Designing a minibinder for a Roseivirga cupin domain-containing protein

The target is a cupin domain-containing protein from unclassified Roseivirga.

Target sequence: MSHRRSFIATLGLVLASNPLKLLAKTTSKEQTMNSKFYDIASLEKELKSGNRRYLPFLNVDKLRTGLYVLPAGAEDTQQPHEHDEVYYILSGKAKFVAGQNETEVQEGAVLYVKANIEHRFSEIEEELKVLVFFSNMK

Starting binder sequence: QSFLDGLSEEESEELMMQLMMLMEELQDMFEDVEEMMYFGMDDSETQEMKQQLEENMEMVAQLMEELAQQ

Predicted complex (target, then binder):
Amino acid sequence: MSHRRSFIATLGLVLASNPLKLLAKTTSKEQTMNSKFYDIASLEKELKSGNRRYLPFLNVDKLRTGLYVLPAGAEDTQQPHEHDEVYYILSGKAKFVAGQNETEVQEGAVLYVKANIEHRFSEIEEELKVLVFFSNMK
Amino acid sequence: QSFLDGLSEEESEELMMQLMMLMEELQDMFEDVEEMMYFGMDDSETQEMKQQLEENMEMVAQLMEELAQQ
Repeated sequence: MSHRRSFIATLGLVLASNPLKLLAKTTSKEQTMNSKFYDIASLEKELKSGNRRYLPFLNVDKLRTGLYVLPAGAEDTQQPHEHDEVYYILSGKAKFVAGQNETEVQEGAVLYVKANIEHRFSEIEEELKVLVFFSNMK
Repeated sequence: QSFLDGLSEEESEELMMQLMMLMEELQDMFEDVEEMMYFGMDDSETQEMKQQLEENMEMVAQLMEELAQQ
């Protein structure tokens, strides 16, 4: 074993002791192949088991996607994003506010928001489950 | 003079490849954490993850820069 392999192994141990290492293995190595397949019910289970309202699940050169879940009566505290985005409402009932526009939304609604426009869901009557798409192009 | 000065050409190339793969993984994780924060997940745990990722990316970038100067 060369002396340089000991240094490389030491660096790997320092980085591997970081609790974020498990997240990297889940998001990067196993899911960077040519095609990826997802099941919304499985993603929702992961999101809820982690006590999260948002779960990013695809991040490739030109596209990001995530699952956003807001309980009935919740306050949507999201901030404007630097990329154009599309929301697809998987289920639920609420209002959606973007800039000076407001609309009621339910299952099947498709919403476009231009980059940097302030937006939020409001008056959430039934738990919202939202599929989120971003352009990842800069 | 430095530890990196003693690497063979083959060892240097392999280390650079490993560092590049690690940097890509760190960048992906950083983007995921930032996206979580945009959706209101801005608690102390998430901020800690972001800070640790920044520190790790800086360390890896320094090693890559030093290796490239060999």

All structures and effects described here are computed, and none has been confirmed by experiment.

Problem 1. Is leucine in place of the binder's Glu35 predicted to weaken binding?

Solution. Yes, it is. Glu35, in the binder's second helix, forms a salt bridge with target Arg64, hydrogen-bonds to target Tyr54 and lies against target Phe134. With leucine, the binder cannot be placed reliably. A hydrocarbon side chain can supply neither polar interaction, which probably explains the loss. The starting design remains the reference, the best design so far.

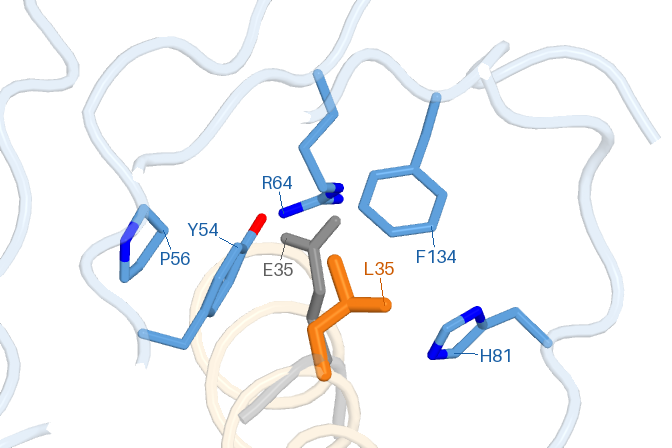
Leucine in place of Glu35 near target Tyr54, Arg64 and Phe134, with the old side chain gray, the new one orange and target residues blue. Dashes in these pictures mark polar contacts in a single prediction; some don't hold up in repeat predictions, and the text doesn't count them.

Problem 2. Could you help me understand how lysine in place of the binder's Gln18 affects recognition of the target?

Solution. Predicted recognition is essentially the same. Gln18, in the second helix, has no lasting contact, whereas lysine rests against target Leu23. The binder shifts, and its Glu25 pairs with target Arg5, but the new arrangement brings no net benefit. The mutation is dropped.

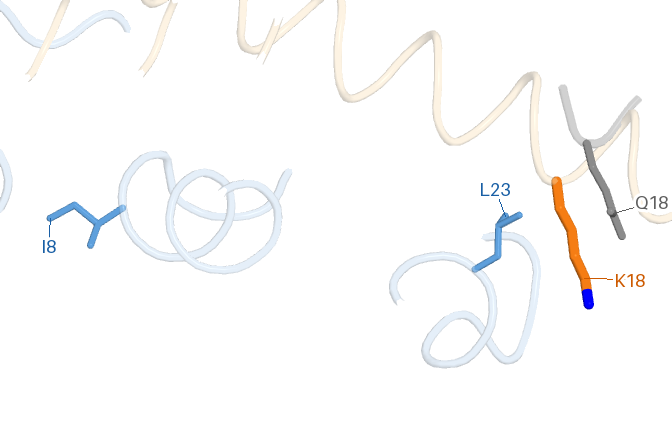
Lysine in place of Gln18, with target Ile8 and Leu23.

Problem 3. I only have budget for variants that improve predicted binding. Does leucine in place of the binder's Phe39 qualify?

Solution. It doesn't; predicted binding goes down. Phe39, late in the second helix, sits in a largely aromatic pocket formed by target Tyr54, Tyr68, Gln78, His81, Val132 and Phe134. The leucine variant has no dependable placement. Its shorter, branched side chain may fill the pocket poorly, so Phe39 stays.

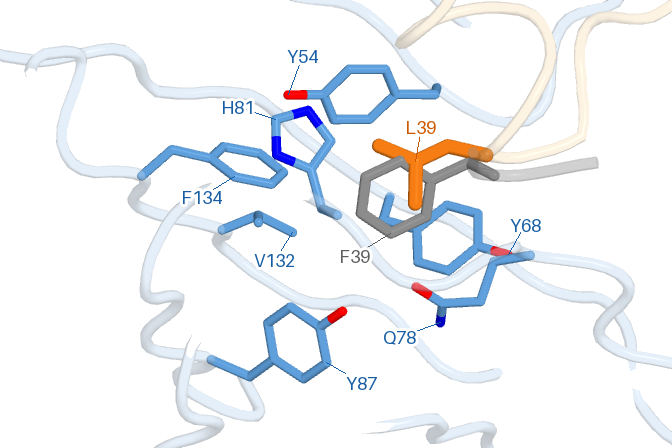
Leucine in place of Phe39, with target Tyr54, Tyr68, His81 and Phe134.

Problem 4. Where does the variant with proline in place of the binder's Phe39 stand relative to the reference?

Solution. Behind it in predicted binding, again without a trustworthy pose. Proline has little reach into the pocket that phenylalanine fills, and it lacks the backbone NH that a helix uses for hydrogen bonding. Either could account for the result, and the reference stands.

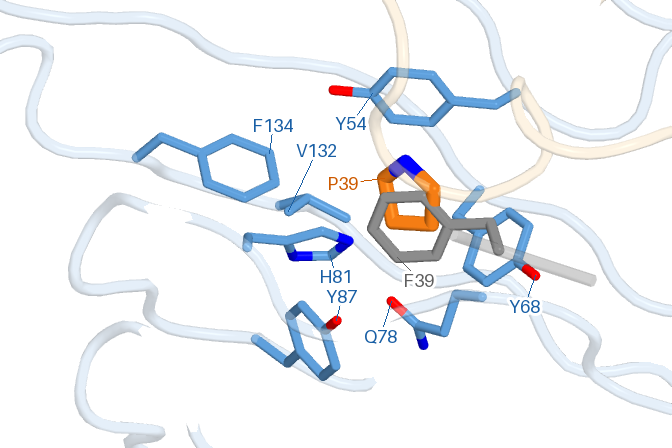
Proline in place of Phe39, with target Tyr54, Tyr68, His81 and Phe134.

Problem 5. Do glutamate in place of the binder's Asp28 and aspartate in place of its Glu31 reduce binding?

Solution. No, predicted binding holds. Both lie in the second helix. Position 28 only grazes target Asn59 with either side chain. Glu31 hydrogen-bonds to that asparagine, while the shorter aspartate merely brushes it and target Arg64. Both positions stay acidic, which may be why the pair is tolerated. Neither is kept.

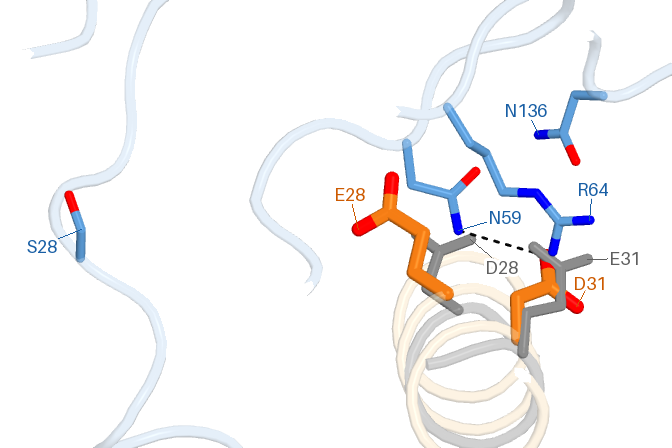
Glutamate in place of Asp28 and aspartate in place of Glu31, with target Asn59 and Arg64.

Problem 6. What happens to affinity when serine is introduced in place of the binder's Gly6?

Solution. Predicted affinity holds steady. Gly6, in the first helix, scarcely reaches target Arg4, and serine adds a hydrogen bond to it. An exposed hydrogen bond often gains little because water offers the same partnership, which may apply here. Glycine stays.

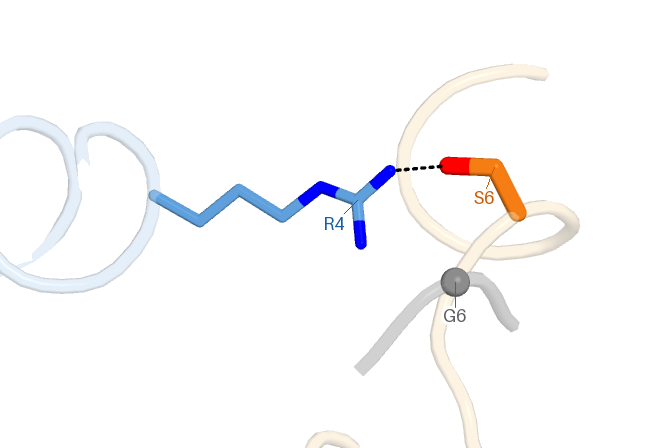
Serine in place of Gly6, with target Arg4.

Problem 7. Does aspartate in place of the binder's Met41 weaken binding?

Solution. No, it is predicted to strengthen it. Met41, in the loop after the second helix, lies against target Arg52 and Tyr54. Aspartate touches target Arg52 and Arg53 and hydrogen-bonds to the backbone of target Arg53 and Tyr54. The pose shifts, and binder Asp43 gains a salt bridge with target Arg52. A carboxylate seems well suited to exposed backbone flanked by positive charge. This variant becomes the reference.

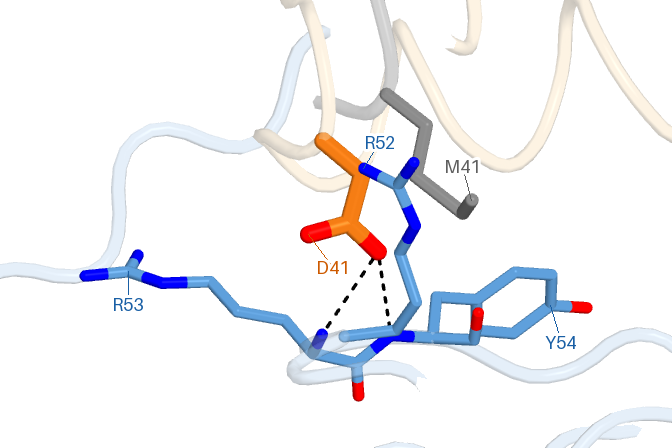
Aspartate in place of Met41, with target Arg52, Arg53 and Tyr54.

Problem 8. How do aspartate in place of the binder's Glu35 and methionine in place of its Phe39 affect recognition?

Solution. Predicted recognition improves. Asp35 keeps the salt bridge with target Arg64 and hydrogen-bonds to target His81 instead of Tyr54. Met39 retains most of the pocket contacts, losing target Val132, and its backbone hydrogen-bonds to target Tyr68. Unlike leucine, aspartate preserves the charge at 35, and flexible, unbranched methionine may adapt to the pocket at 39. Neither can be credited alone, and both are carried forward.

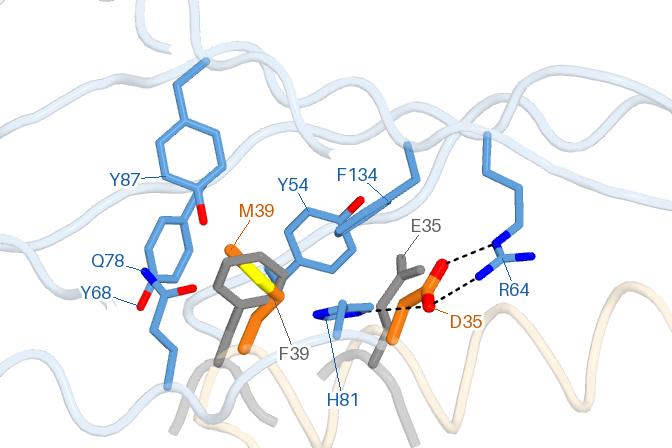
Aspartate in place of Glu35 and methionine in place of Phe39, with target Tyr54, Arg64, Tyr68 and His81.

Problem 9. If I can only pay for predicted improvements, does glutamate in place of the binder's Met29, with leucine in place of its Tyr38, qualify?

Solution. It qualifies; predicted binding goes up. In the second helix, position 29 trades contact with target Val14 for a salt bridge with target Arg4. Leu38 keeps tyrosine's backbone-to-backbone hydrogen bond with target Gln79 and its contact with target His81, and now also nestles against Gln79. The pose shifts, bringing binder Phe3 and Leu7 onto target Leu20. Any of these changes could contribute. Both mutations join the reference.

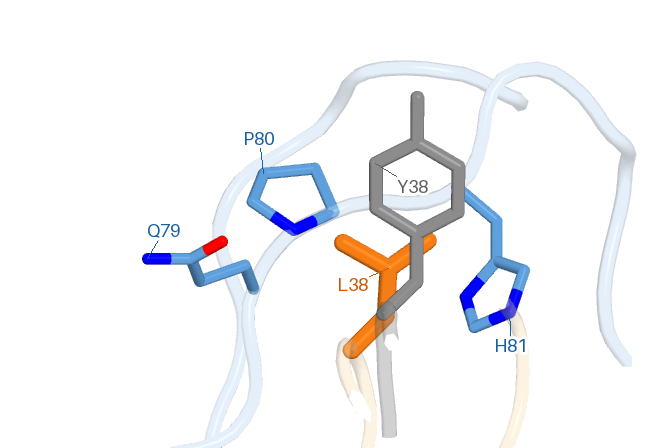
Leucine in place of Tyr38, with target Gln79, Pro80 and His81.

Problem 10. Where does the binder stand with serine in place of its Glu24 and valine in place of its Thr46?

Solution. Level with the reference in predicted binding. Glu24, in the second helix, sits near the like charge of target Asp61, while serine makes no regular contact. Position 46, in the third helix, skims target Arg52 either way. Binder Glu45 gains a salt bridge with target Arg5. These apparently helpful changes yield no advantage, for reasons the contacts leave unclear, and the pair is set aside.

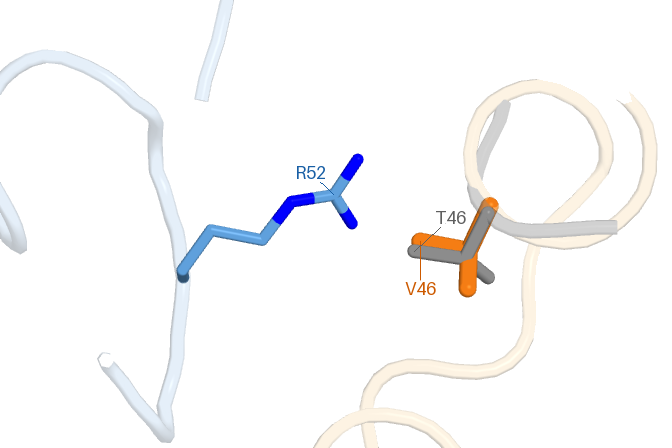
Valine in place of Thr46, with target Arg52.

Problem 11. Do isoleucine in place of the binder's Leu4 and histidine in place of its Phe30 reduce binding?

Solution. No, modelled binding holds. Neither position 4, in the first helix, nor position 30, in the second, consistently touches the target before or after, so there is presumably little to gain or lose. The reference is unchanged.

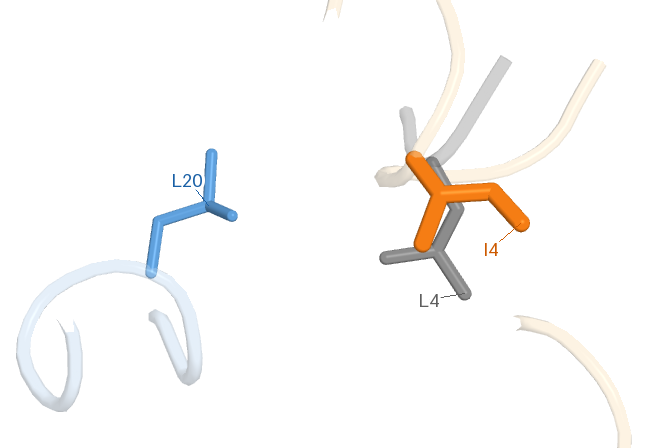
Isoleucine in place of Leu4, with target Leu20.

Problem 12. What happens to affinity with phenylalanine in place of the binder's Met17 and threonine in place of its Glu25?

Solution. Computed affinity holds steady. In the second helix, Met17 has only a glancing contact with target Thr27, which phenylalanine loses. Position 25 now lies against target Phe7, and threonine preserves that contact, suggesting it needs no charge. Neither mutation is adopted.

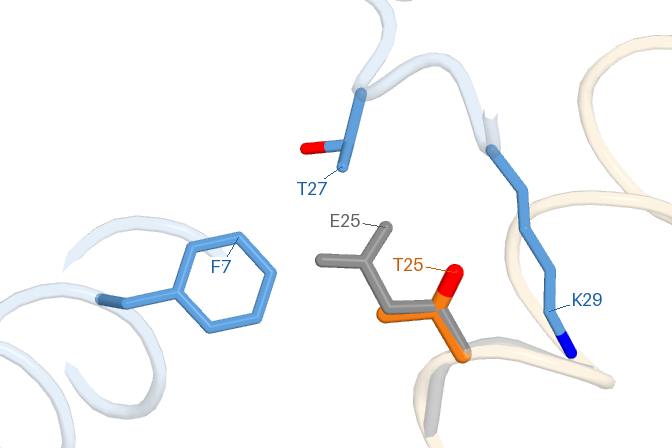
Threonine in place of Glu25, with target Phe7, Thr27 and Lys29.

Problem 13. Do proline in place of the binder's Glu29 and isoleucine in place of its Glu31 weaken binding?

Solution. Yes, and the predicted loss is large. Pro29 gives up the salt bridge with target Arg4 and may distort the second helix. Ile31 still touches target Arg64 but loses glutamate's hydrogen bond to target Asn59 and salt bridge with target Lys138. Lost charge pairing and helix strain are both plausible causes, and this round cannot separate them. Both glutamates stay.

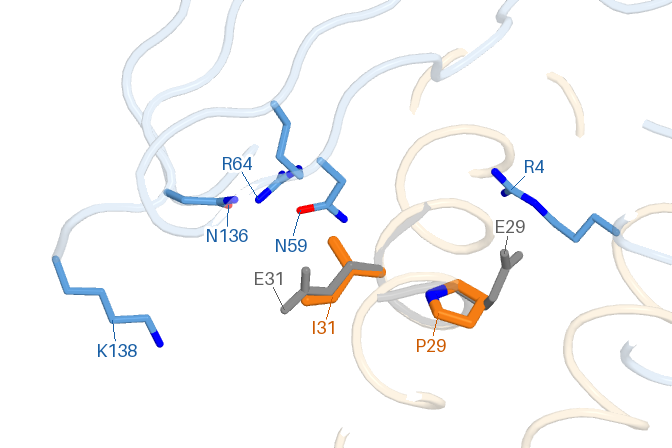
Proline in place of Glu29 and isoleucine in place of Glu31, with target Arg4, Asn59, Arg64 and Lys138.

Problem 14. Could you explain the effect on recognition of threonine in place of the binder's Val60?

Solution. Recognition looks essentially the same in the prediction. Val60, in the third helix, leans on target Leu15, which the similarly sized but more polar threonine hardly touches. Binder Leu22 picks up contact with that leucine, perhaps compensating. Valine is retained.

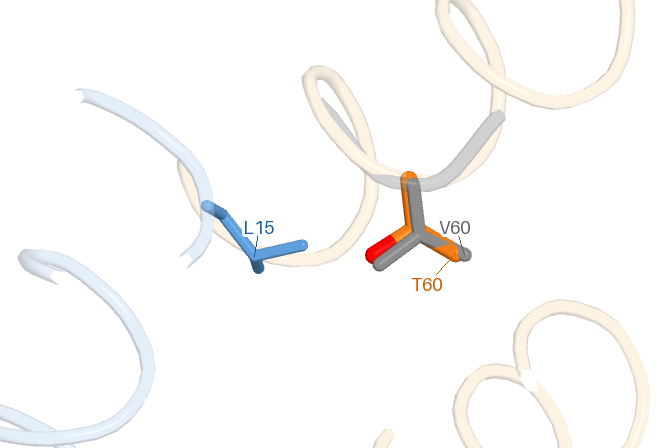
Threonine in place of Val60, with target Leu15.

Problem 15. My budget covers only variants with better predicted binding. Does arginine in place of the binder's Met21 qualify?

Solution. It doesn't; predicted binding is flat. Met21, in the second helix, has no stable partner. Arginine forms a salt bridge with target Glu30, while binder Met36 loses contact with target Met1. The new charge pair may be too peripheral to matter, and the mutation is dropped.

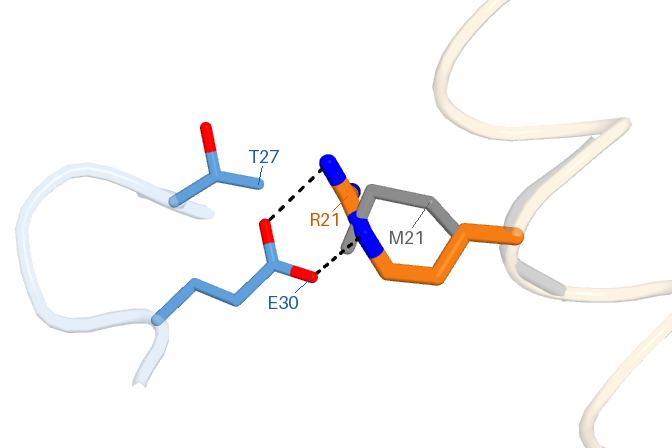
Arginine in place of Met21, with target Thr27 and Glu30.

Problem 16. Where does the binder stand with alanine in place of its Glu31 and isoleucine in place of its Met39?

Solution. Far behind the reference in predicted binding. Ala31 still touches target Arg64 but loses the bonds to target Asn59 and Lys138. Ile39 stays in the pocket and keeps the backbone hydrogen bond to target Tyr68, exchanging contact with target Gln78 for Phe134. The missing acid echoes round 13, and the branched side chain echoes round 3, so either or both could be responsible. Neither is kept.

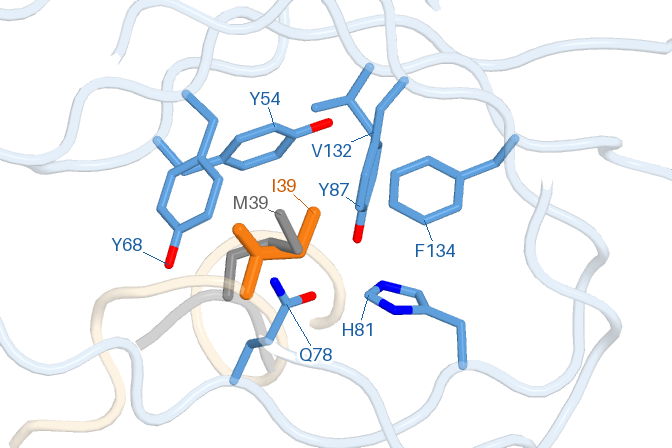
Isoleucine in place of Met39, with target Tyr54, Tyr68, Gln78 and Phe134.

Problem 17. Do threonine in place of the binder's Gln18 and leucine in place of its Asp41 reduce binding?

Solution. Yes, predicted binding falls sharply. Position 18 only brushes target Leu22 with either side chain, and loses a faint contact with target Thr27. Leu41 still lies against target Arg52 and Arg53 but cannot make aspartate's hydrogen bonds to the target backbone. Binder Met39 also loses its bond to target Tyr68. Given round 7, position 41 is the likelier cause, though it is not isolated here. The reference stands.

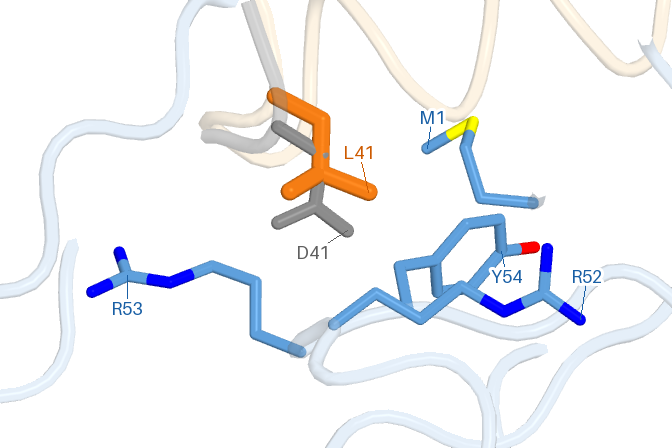
Leucine in place of Asp41, with target Arg52, Arg53 and Tyr54.

The best design overall comes from round 9. It carries Glu29, Asp35, Leu38, Met39 and Asp41, and is predicted to bind far better than the starting design, with a confidently modelled interface.

Final binder sequence: QSFLDGLSEEESEELMMQLMMLMEELQDEFEDVEDMMLMGDDDSETQEMKQQLEENMEMVAQLMEELAQQ

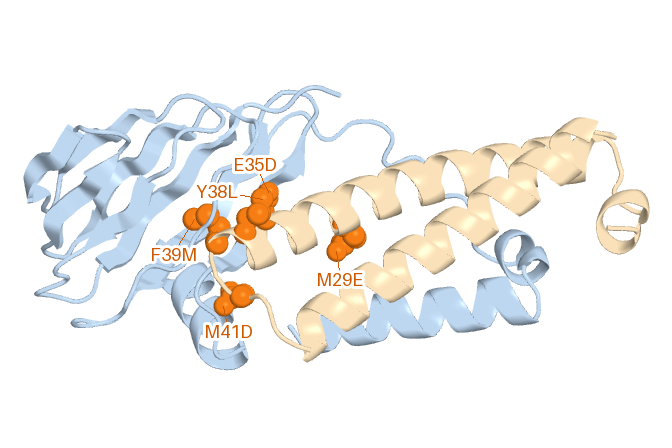
The final complex, with the target pale blue, the binder pale orange and side chains that differ from the start as orange spheres.

For this target, the predictions favor acidic binder residues around a filled aromatic pocket. Binder position 41 does best with aspartate, bonding to the backbone of target Arg53 and Tyr54. Position 35 needs an acid facing target Arg64, and acids also appear to suit position 31, near target Asn59 and Lys138, and position 29, near target Arg4. The pocket lined by target Tyr54, Tyr68 and His81 accepts phenylalanine at binder position 39, or methionine alongside Asp35. Next door, binder Leu38 holds target Gln79 through a backbone hydrogen bond. Nonpolar binder residues such as Leu22, Met49 and Leu53 cover the target's hydrophobic helical stretch, though their importance is untested.

The predictions argue against nonpolar replacements for those acids, against proline in the second helix, and against leucine or possibly isoleucine at position 39. Extra peripheral contacts from binder positions 6, 18 and 21 bring no predicted gain.